# Pairing a Nanobody with a ParE-like Toxin Domain

An exposed β-strand and a pair of helices make different demands on a binding partner. The strand presents backbone groups that hydrogen-bond only in the proper geometry, while the helices present side chains, both oily and charged. The site studied here, on a ParE-like toxin domain protein from a bacterial type II toxin-antitoxin system, combined the two surfaces.

Target sequence: MRLLVTPTFARAVKKLHPRQKVELDEAVRIIAQDPGIGEAKVGDLAGVQVYKLRMANQLCLVAYRVMDADTVKLLMVGPHENFYRDLKRAES

Starting nanobody, a VHH of 116 residues: QLQLVESGGGLVQAGGSMRLSCAASGSGIVSYSGWHRQAPGKQRELVAAIFGGITIYDDSVKGRFTISRDNTKNTVYLQMNSLKVEDTAVYYCARGLYWFTPYDYWGQGTQVTVSS

Predicted structure:
Amino acid sequence: MRLLVTPTFARAVKKLHPRQKVELDEAVRIIAQDPGIGEAKVGDLAGVQVYKLRMANQLCLVAYRVMDADTVKLLMVGPHENFYRDLKRAES
Amino acid sequence: QLQLVESGGGLVQAGGSMRLSCAASGSGIVSYSGWHRQAPGKQRELVAAIFGGITIYDDSVKGRFTISRDNTKNTVYLQMNSLKVEDTAVYYCARGLYWFTPYDYWGQGTQVTVSS
Repeated sequence: MRLLVTPTFARAVKKLHPRQKVELDEAVRIIAQDPGIGEAKVGDLAGVQVYKLRMANQLCLVAYRVMDADTVKLLMVGPHENFYRDLKRAES
Repeated sequence: QLQLVESGGGLVQAGGSMRLSCAASGSGIVSYSGWHRQAPGKQRELVAAIFGGITIYDDSVKGRFTISRDNTKNTVYLQMNSLKVEDTAVYYCARGLYWFTPYDYWGQGTQVTVSS
């Protein structure tokens, strides 16, 4: 499994506290092992999947695309509030 | 403590190829191996990392760079193809426990210069 990291995702990760990064590591490993685990989105976000997790006891989301059988692109990570608005802007 | 030594850097023309190596010696607890790079005036950024059968790449190097590991030699490689001037940087080998945290062990870096 190959993971690709967008500039948006990389910038978000740099702002995370070390404990949050550890929790993100586990979530990314889960997504890599089972890319179908996220909730498939529709409309403006068709083709995007979203995985829910808690980081530092806060509900957060990881958005990704399954690019092919061996490749997943990590798009964005962050708190649930305003996440979909920001994701739509990044993917437009 | 774990010690990392990079090799394979140098000057190459755009469109060319280069392979970086990172040999590890000593002791330390690590799970991930990776390559980071720092261009002049920029922050150090992740290029590629590997753990088990999972690899991570910055999107800008997709299809051009390949990370691999030889466990018998305790060595990690970065194969770089179709090099661009923007790939010019000091490349650092790193090893640690997590994909996204600062790695616990870093090499001294090797210069890669891509000329047009």

All structures and binding outcomes described here were computed predictions, and none was measured in an assay. Numbering ran sequentially along each chain, without an antibody scheme.

In the starting model, the binder's CDR2 and adjoining framework paired with the backbone of target Met1, Leu3 and Val5, while CDR3 lay against the helices. Each mutant was made from, and compared with, the best design so far, called the incumbent.

## Phe100 to Asn

With the starting design as the baseline, Phe100 to Asn sharply lowered predicted affinity. The CDR3 phenyl ring had nestled among target Phe9, Val13, Lys21, Leu24, Asp25 and Val28, whereas the mutant could not be placed reliably on the target. A small polar amide was probably a poor match for this largely hydrophobic pocket.

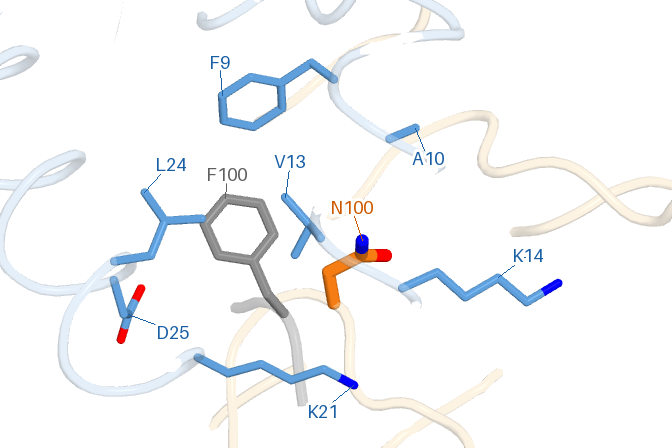
Phe100 to Asn, with the old side chain gray, the new one orange, and target residues including Phe9, Val13 and Leu24 blue. Here and below, any dashes link polar atoms that lie close in one sampled model; only those that persist from model to model count as bonds in the text.

## Phe100 to Arg

With Arg in place of Phe100, modelled binding was far weaker than for the incumbent. No dependable complex emerged. Arginine could in principle have paired with target Asp25, but the cost of burying its charge among the ring's former nonpolar neighbors presumably dominated.

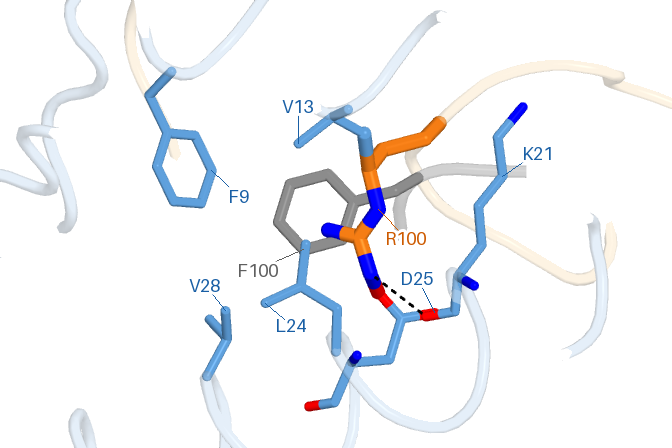
Phe100 to Arg, with target Phe9, Val13, Leu24 and Asp25.

## Tyr57 to Ile

Put simply, Tyr57 to Ile was predicted to make the binder stick much less tightly. This CDR2 tyrosine had rested against target Arg2 while its backbone hydrogen-bonded to Leu3 and Val5. The mutant's placement was uncertain, suggesting that a branched aliphatic group could not stand in for a flat ring beside the arginine.

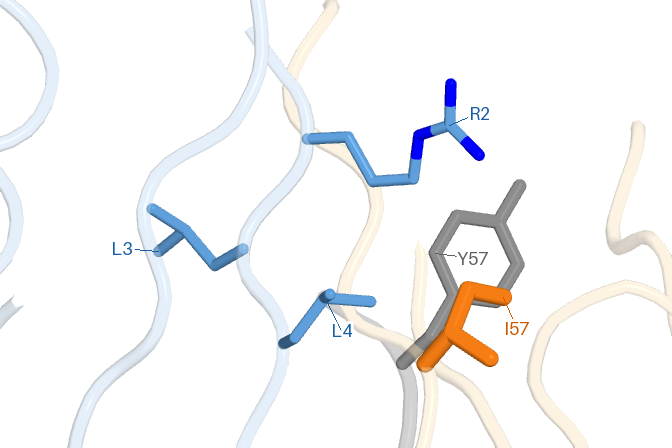
Tyr57 to Ile, with target Arg2, Leu3 and Leu4.

## Tyr57 to Trp

Relative to the incumbent, Tyr57 to Trp greatly reduced computed affinity. Although the side chain remained aromatic, the model no longer settled on a binding mode. The larger indole may have fitted poorly beside target Arg2 and disturbed the strand pairing.

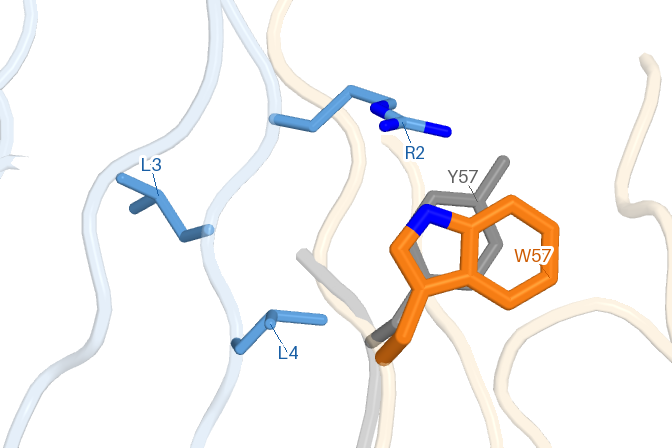
Tyr57 to Trp, beside target Arg2, Leu3 and Leu4.

## Phe100 to Asp

With Phe100 changed to Asp, predicted binding was much weaker. The ring's hydrophobic contacts gave way to no credible arrangement. A carboxylate here would probably have had to shed water while also facing the like charge of target Asp25.

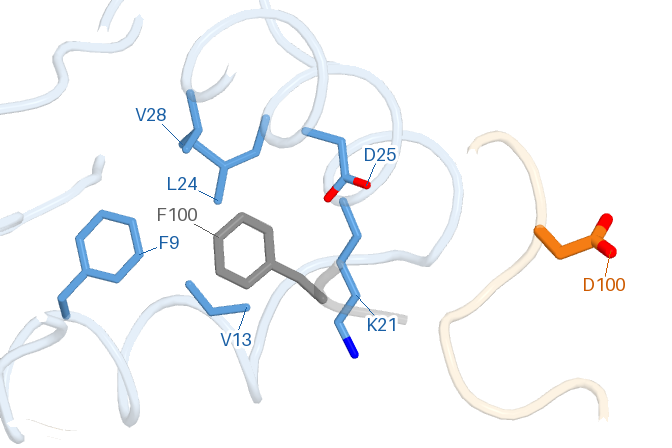
Phe100 to Asp, laid onto the earlier design's pose, with target Phe9, Leu24, Asp25 and Val28.

## Thr55 to Leu and Phe100 to Asp

Together, Thr55 to Leu and Phe100 to Asp made the modelled binder hold far less tightly. Thr55, in CDR2, had made backbone hydrogen bonds with target Met1 and Leu3, but the double mutant had no trustworthy interface. Asp100 alone had already caused a large loss, so the leucine could be judged only as failing to rescue it.

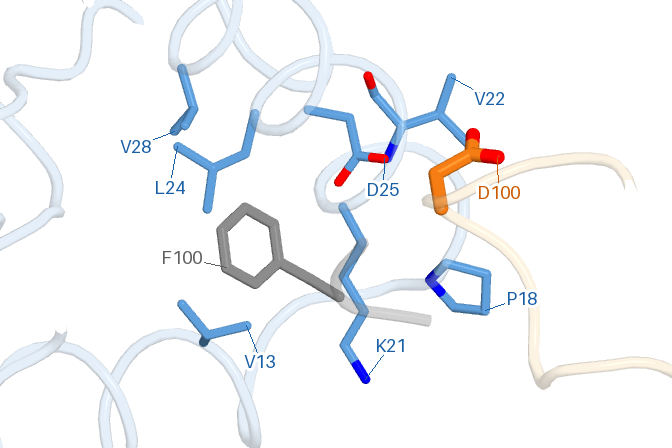
Phe100 to Asp in the double mutant, laid onto the earlier pose, with target Val13, Lys21, Leu24 and Asp25.

## Thr101 to Tyr

Against the incumbent, Thr101 to Tyr kept predicted affinity at about baseline. The CDR3 threonine had touched target Lys21. Tyrosine kept that contact and reached Pro18, and binder Trp99 gained a hydrogen bond to target Asp25. The extra contacts brought no clear advantage, and threonine was retained.

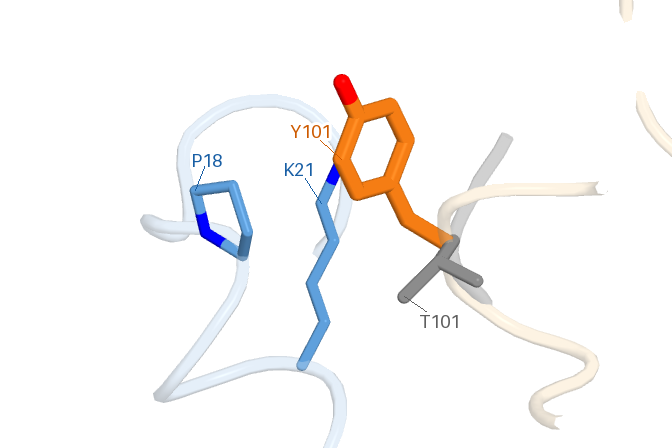
Thr101 to Tyr, with target Pro18 and Lys21.

## Tyr57 to Phe and Tyr98 to Trp

With Tyr57 to Phe and Tyr98 to Trp in place, computed binding was far weaker. One mutation removed a hydroxyl from the ring beside target Arg2, and the other enlarged a CDR3 ring that had lain against target Val22 and Asp25. The resulting complex was poorly defined, and this mutant could not separate the two effects.

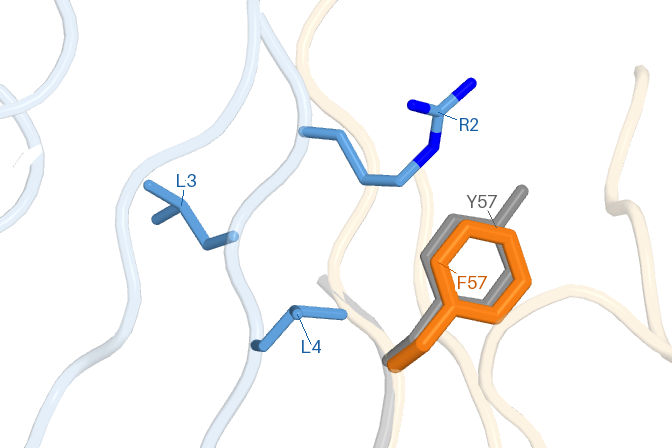
Tyr57 to Phe in the double mutant, with target Arg2, Leu3 and Leu4.

## Ile54 to Leu and Phe100 to Gly

Ile54 to Leu with Phe100 to Gly was predicted to loosen the binder's hold severely. Ile54, in CDR2, had contacted target Leu3 and Ala32, but no contacts could be assigned securely in the mutant. Glycine would have emptied the helical pocket and made CDR3 more flexible, a plausible cause, although neither mutation was tested alone.

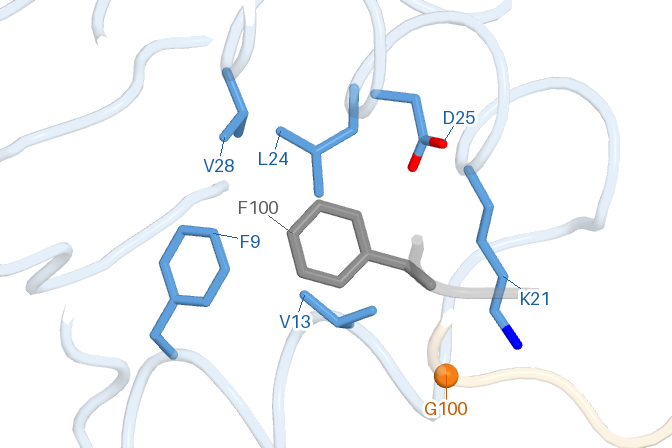
Phe100 to Gly, laid onto the earlier pose, with target Phe9, Val13, Leu24 and Val28.

## Tyr57 to Leu and Tyr98 to Trp

Compared with the incumbent, Tyr57 to Leu plus Tyr98 to Trp steeply lowered expected affinity. The binder found no well-supported position. Loss of the ring beside target Arg2, added bulk against target Val22 and Asp25, or both could have been responsible.

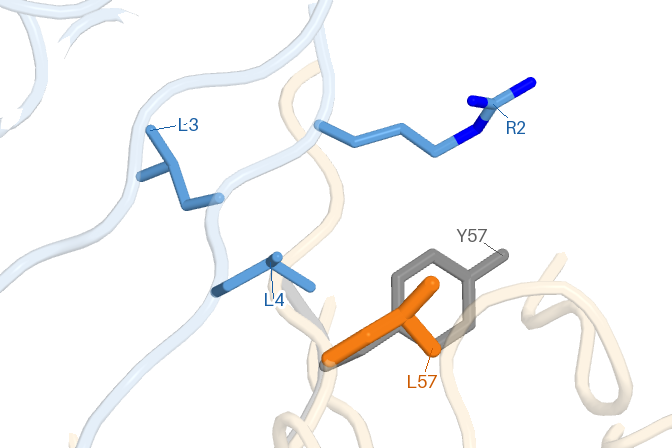
Tyr57 to Leu in the double mutant, with target Arg2, Leu3 and Leu4.

## Ile56 to Tyr

With Tyr replacing Ile56, predicted binding was much weaker than for the incumbent. The isoleucine had met target Leu3 from the middle of the paired CDR2 strand. The mutant gave no reliable complex, perhaps because a long, rigid phenol could not fit where the compact aliphatic group had been.

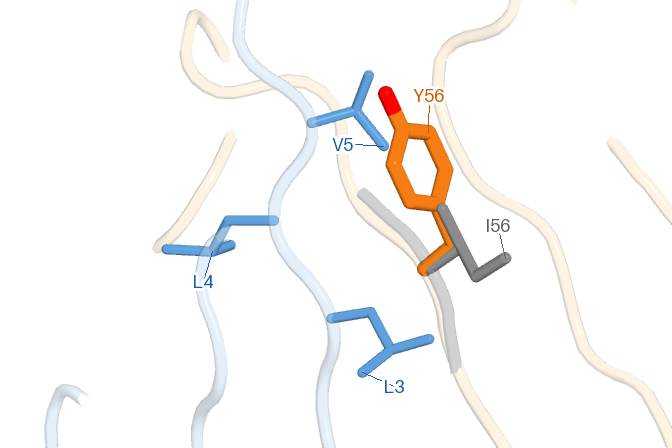
Ile56 to Tyr, laid onto the earlier pose, with target Leu3, Leu4 and Val5.

## Phe51 to Ser

Put simply, Phe51 to Ser made the binder stick more tightly in the prediction. The CDR2 phenyl ring had leaned on target Arg29, and serine formed a hydrogen bond to that residue instead. A small polar partner apparently suited this charged part of the helix better than a bulky hydrophobe. The mutant became the incumbent, and Ser51 was carried forward.

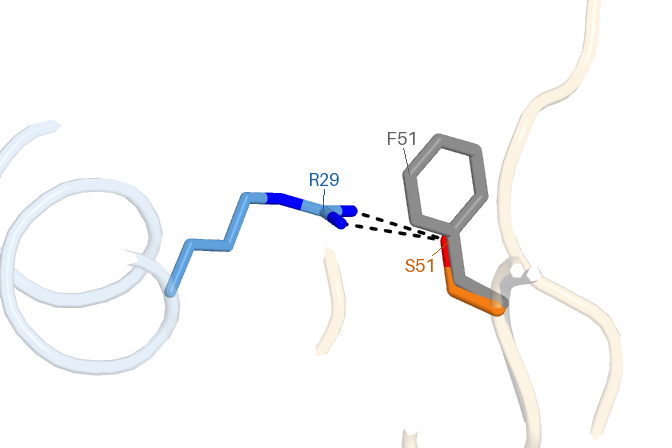
Phe51 to Ser, with target Arg29.

## Tyr57 to Arg

With the Ser51 incumbent as the baseline, Tyr57 to Arg greatly lowered predicted affinity. The backbone hydrogen bonds to target Leu3 and Val5 survived, and binder Trp99 gained a contact with target Val28. However, the new side chain put a positive charge close to target Arg2, and that repulsion was the likely penalty.

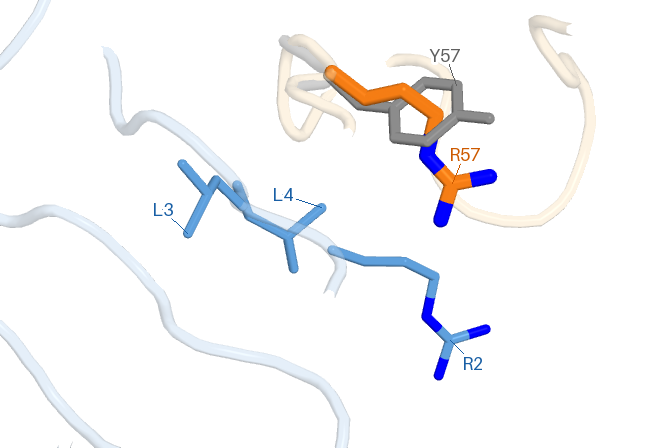
Tyr57 to Arg, with target Arg2, Leu3 and Leu4.

## Tyr57 to Phe

With Tyr57 to Phe as the only mutation, modelled binding was about the same as for the incumbent. Phenylalanine preserved the contact with target Arg2 and the backbone bonds to Leu3 and Val5, so the hydroxyl seemed dispensable. This cast suspicion on Trp98 in the earlier pairing with Phe57, although that mutant had lacked Ser51. Tyr57 stayed.

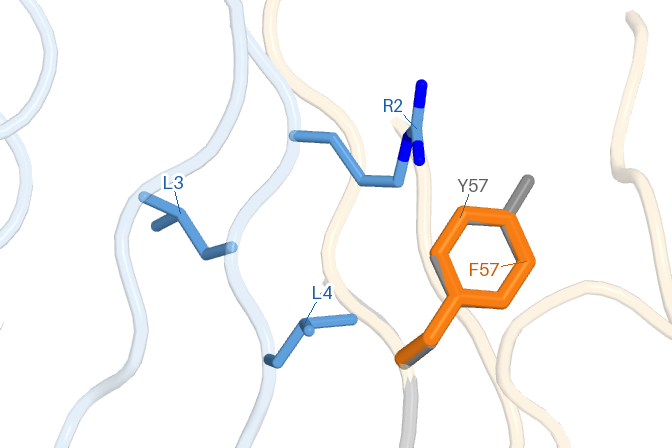
Tyr57 to Phe, beside target Arg2, Leu3 and Leu4.

## Thr55 to Tyr and Trp99 to Phe

Thr55 to Tyr together with Trp99 to Phe tightened the binder's predicted hold. Tyr55 kept the backbone bonds to target Met1 and Leu3 and added a contact with Arg2, whose flat, cationic end is chemically suited to an aromatic partner. In CDR3, Phe99 preserved the tryptophan's backbone hydrogen bond to target Asp25 and its contacts with Asp25 and Arg29. Binder Ile54 also came to touch Arg29.

The new ring beside Arg2 was an attractive explanation, but neither mutation was isolated. Both passed into the new incumbent.

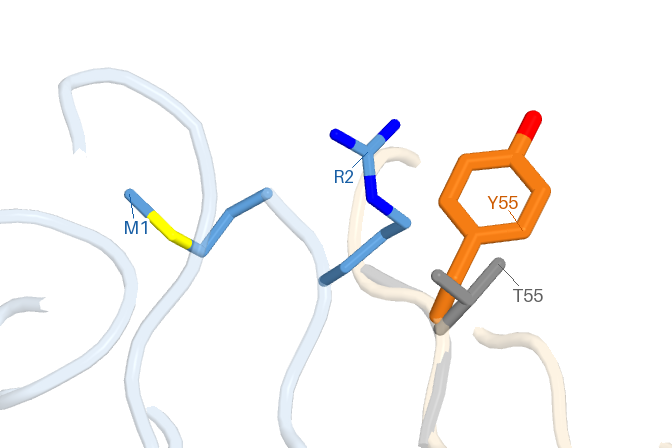
Thr55 to Tyr in the double mutant, with target Met1 and Arg2.

## Ile56 to Tyr and Phe100 to Glu

Relative to that incumbent, Ile56 to Tyr with Phe100 to Glu sharply reduced computed affinity. The original residues had engaged target Leu3 and the helical pocket, respectively, and no convincing complex remained. Tyr56 had been damaging alone, and glutamate probably shared aspartate's difficulty in nonpolar surroundings, so either might have sufficed.

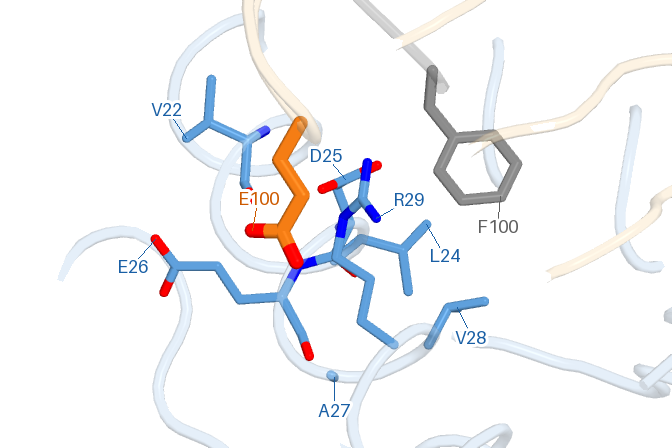
Phe100 to Glu, laid onto the earlier pose, with target Leu24, Asp25, Val28 and Arg29.

## Tyr103 to Pro

With Pro in place of Tyr103, predicted binding was stronger than for the incumbent. Neither residue made a persistent target contact from this CDR3 position, so direct contacts did not explain the gain. Elsewhere, binder framework residue Gln43 acquired a hydrogen bond to target Lys14. Proline restricts backbone rotation and may have favored a loop shape suited to binding. This mutant became the incumbent.

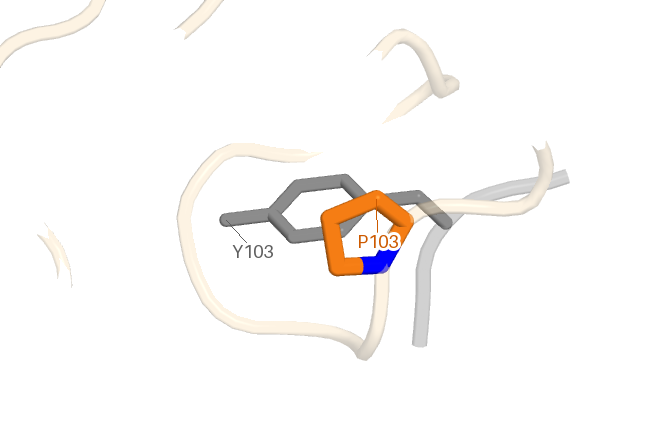
Tyr103 to Pro, with no target residue near enough to be drawn.

## Ile54 to Leu and Tyr55 to Leu

In the prediction, Ile54 to Leu with Tyr55 to Leu left the binder sticking about as before. Leu54 kept the contacts with target Leu3, Arg29 and Ala32 and added Met1, while Leu55 maintained both the backbone pairing and the contact with target Arg2. An aromatic ring at position 55 therefore seemed unnecessary, at least alongside Leu54. Neither mutation was carried forward.

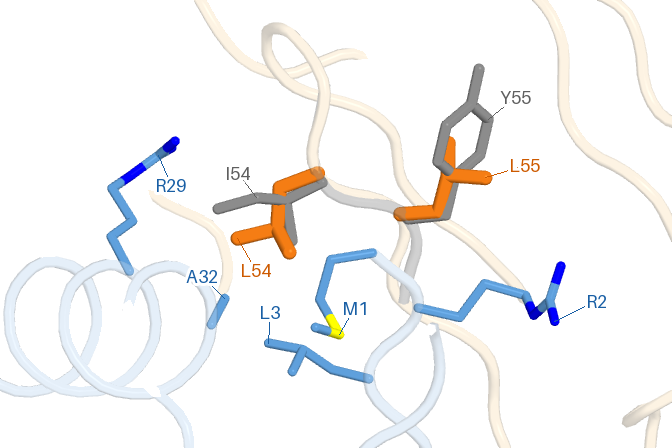
Ile54 to Leu and Tyr55 to Leu, with target Met1, Arg2, Leu3, Arg29 and Ala32.

## Tyr57 to Val and Thr101 to Tyr

With the incumbent as the baseline, Tyr57 to Val plus Thr101 to Tyr lowered predicted affinity. Val57 still touched target Arg2 and paired with Leu3 and Val5, but binder Tyr55 lost its own contact with Arg2. Tyr101 added target Pro18 to the existing contacts with Lys21 and Val22, and binder Phe99 picked up contact with target Asp25.

Since Tyr101 had been neutral in an earlier background, poorer packing around Arg2 with valine was the likelier cause. The incumbent stood.

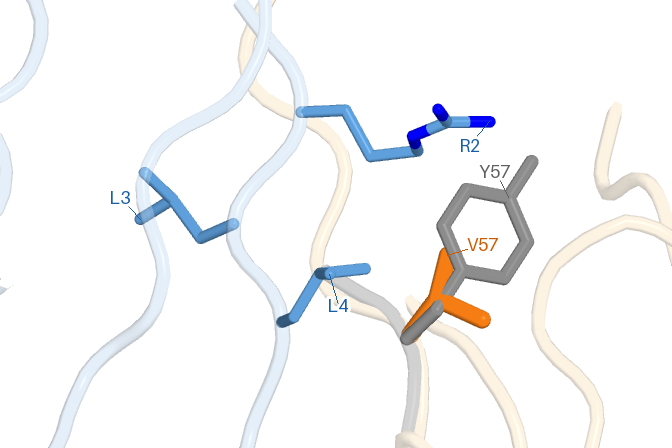
Tyr57 to Val in the double mutant, with target Arg2, Leu3 and Leu4.

## The resulting design

The best design overall was the incumbent carrying Phe51 to Ser, Thr55 to Tyr, Trp99 to Phe and Tyr103 to Pro. Its predicted binding was far better than that of the start, and its interface was modelled with confidence.

Final sequence: QLQLVESGGGLVQAGGSMRLSCAASGSGIVSYSGWHRQAPGKQRELVAAISGGIYIYDDSVKGRFTISRDNTKNTVYLQMNSLKVEDTAVYYCARGLYFFTPPDYWGQGTQVTVSS

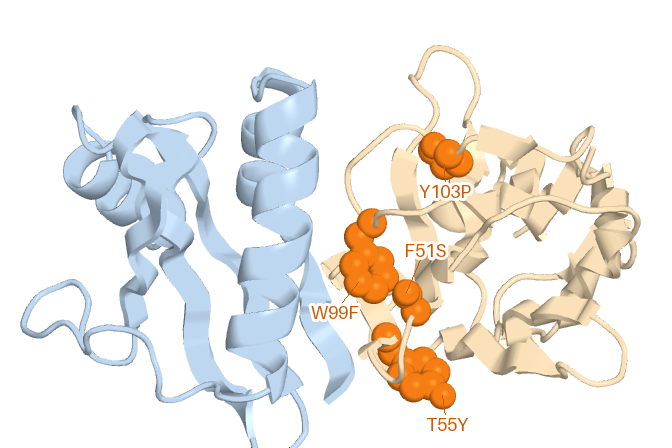
The whole final complex, with the target pale blue, the binder pale orange, and side chains that differ from the start as orange spheres.

## What the target asked of a binder

Along the target's first strand, the predictions favored backbone pairing through binder positions 53, 55, 57 and 59, supported by suitable side chains. These were Ile or Leu at 54 and Ile at 56 against target Leu3, with Tyr or Leu at 55 and a single aromatic ring, Tyr or Phe, at 57 against target Arg2. The two leucines were tolerated as a pair. Binder Asp59 also formed a salt bridge with target Lys73, though its contribution went untested.

On the helices, the predictions favored Phe at binder position 100, filling the pocket lined by target Phe9, Val13, Leu24 and Val28. Binder Tyr98 and Phe99 lay alongside, the latter hydrogen-bonding through its backbone to target Asp25, and position 101 accepted Thr or Tyr. A small hydrogen-bonding serine was preferred at 51, facing target Arg29, and proline at 103 appeared to help indirectly.

The predictions argued against polar or charged residues at 100, tyrosine at 56, and positive charge, an indole or an aliphatic side chain at 57. Gly100 and Trp98 were also suspect, although they appeared only in double mutants.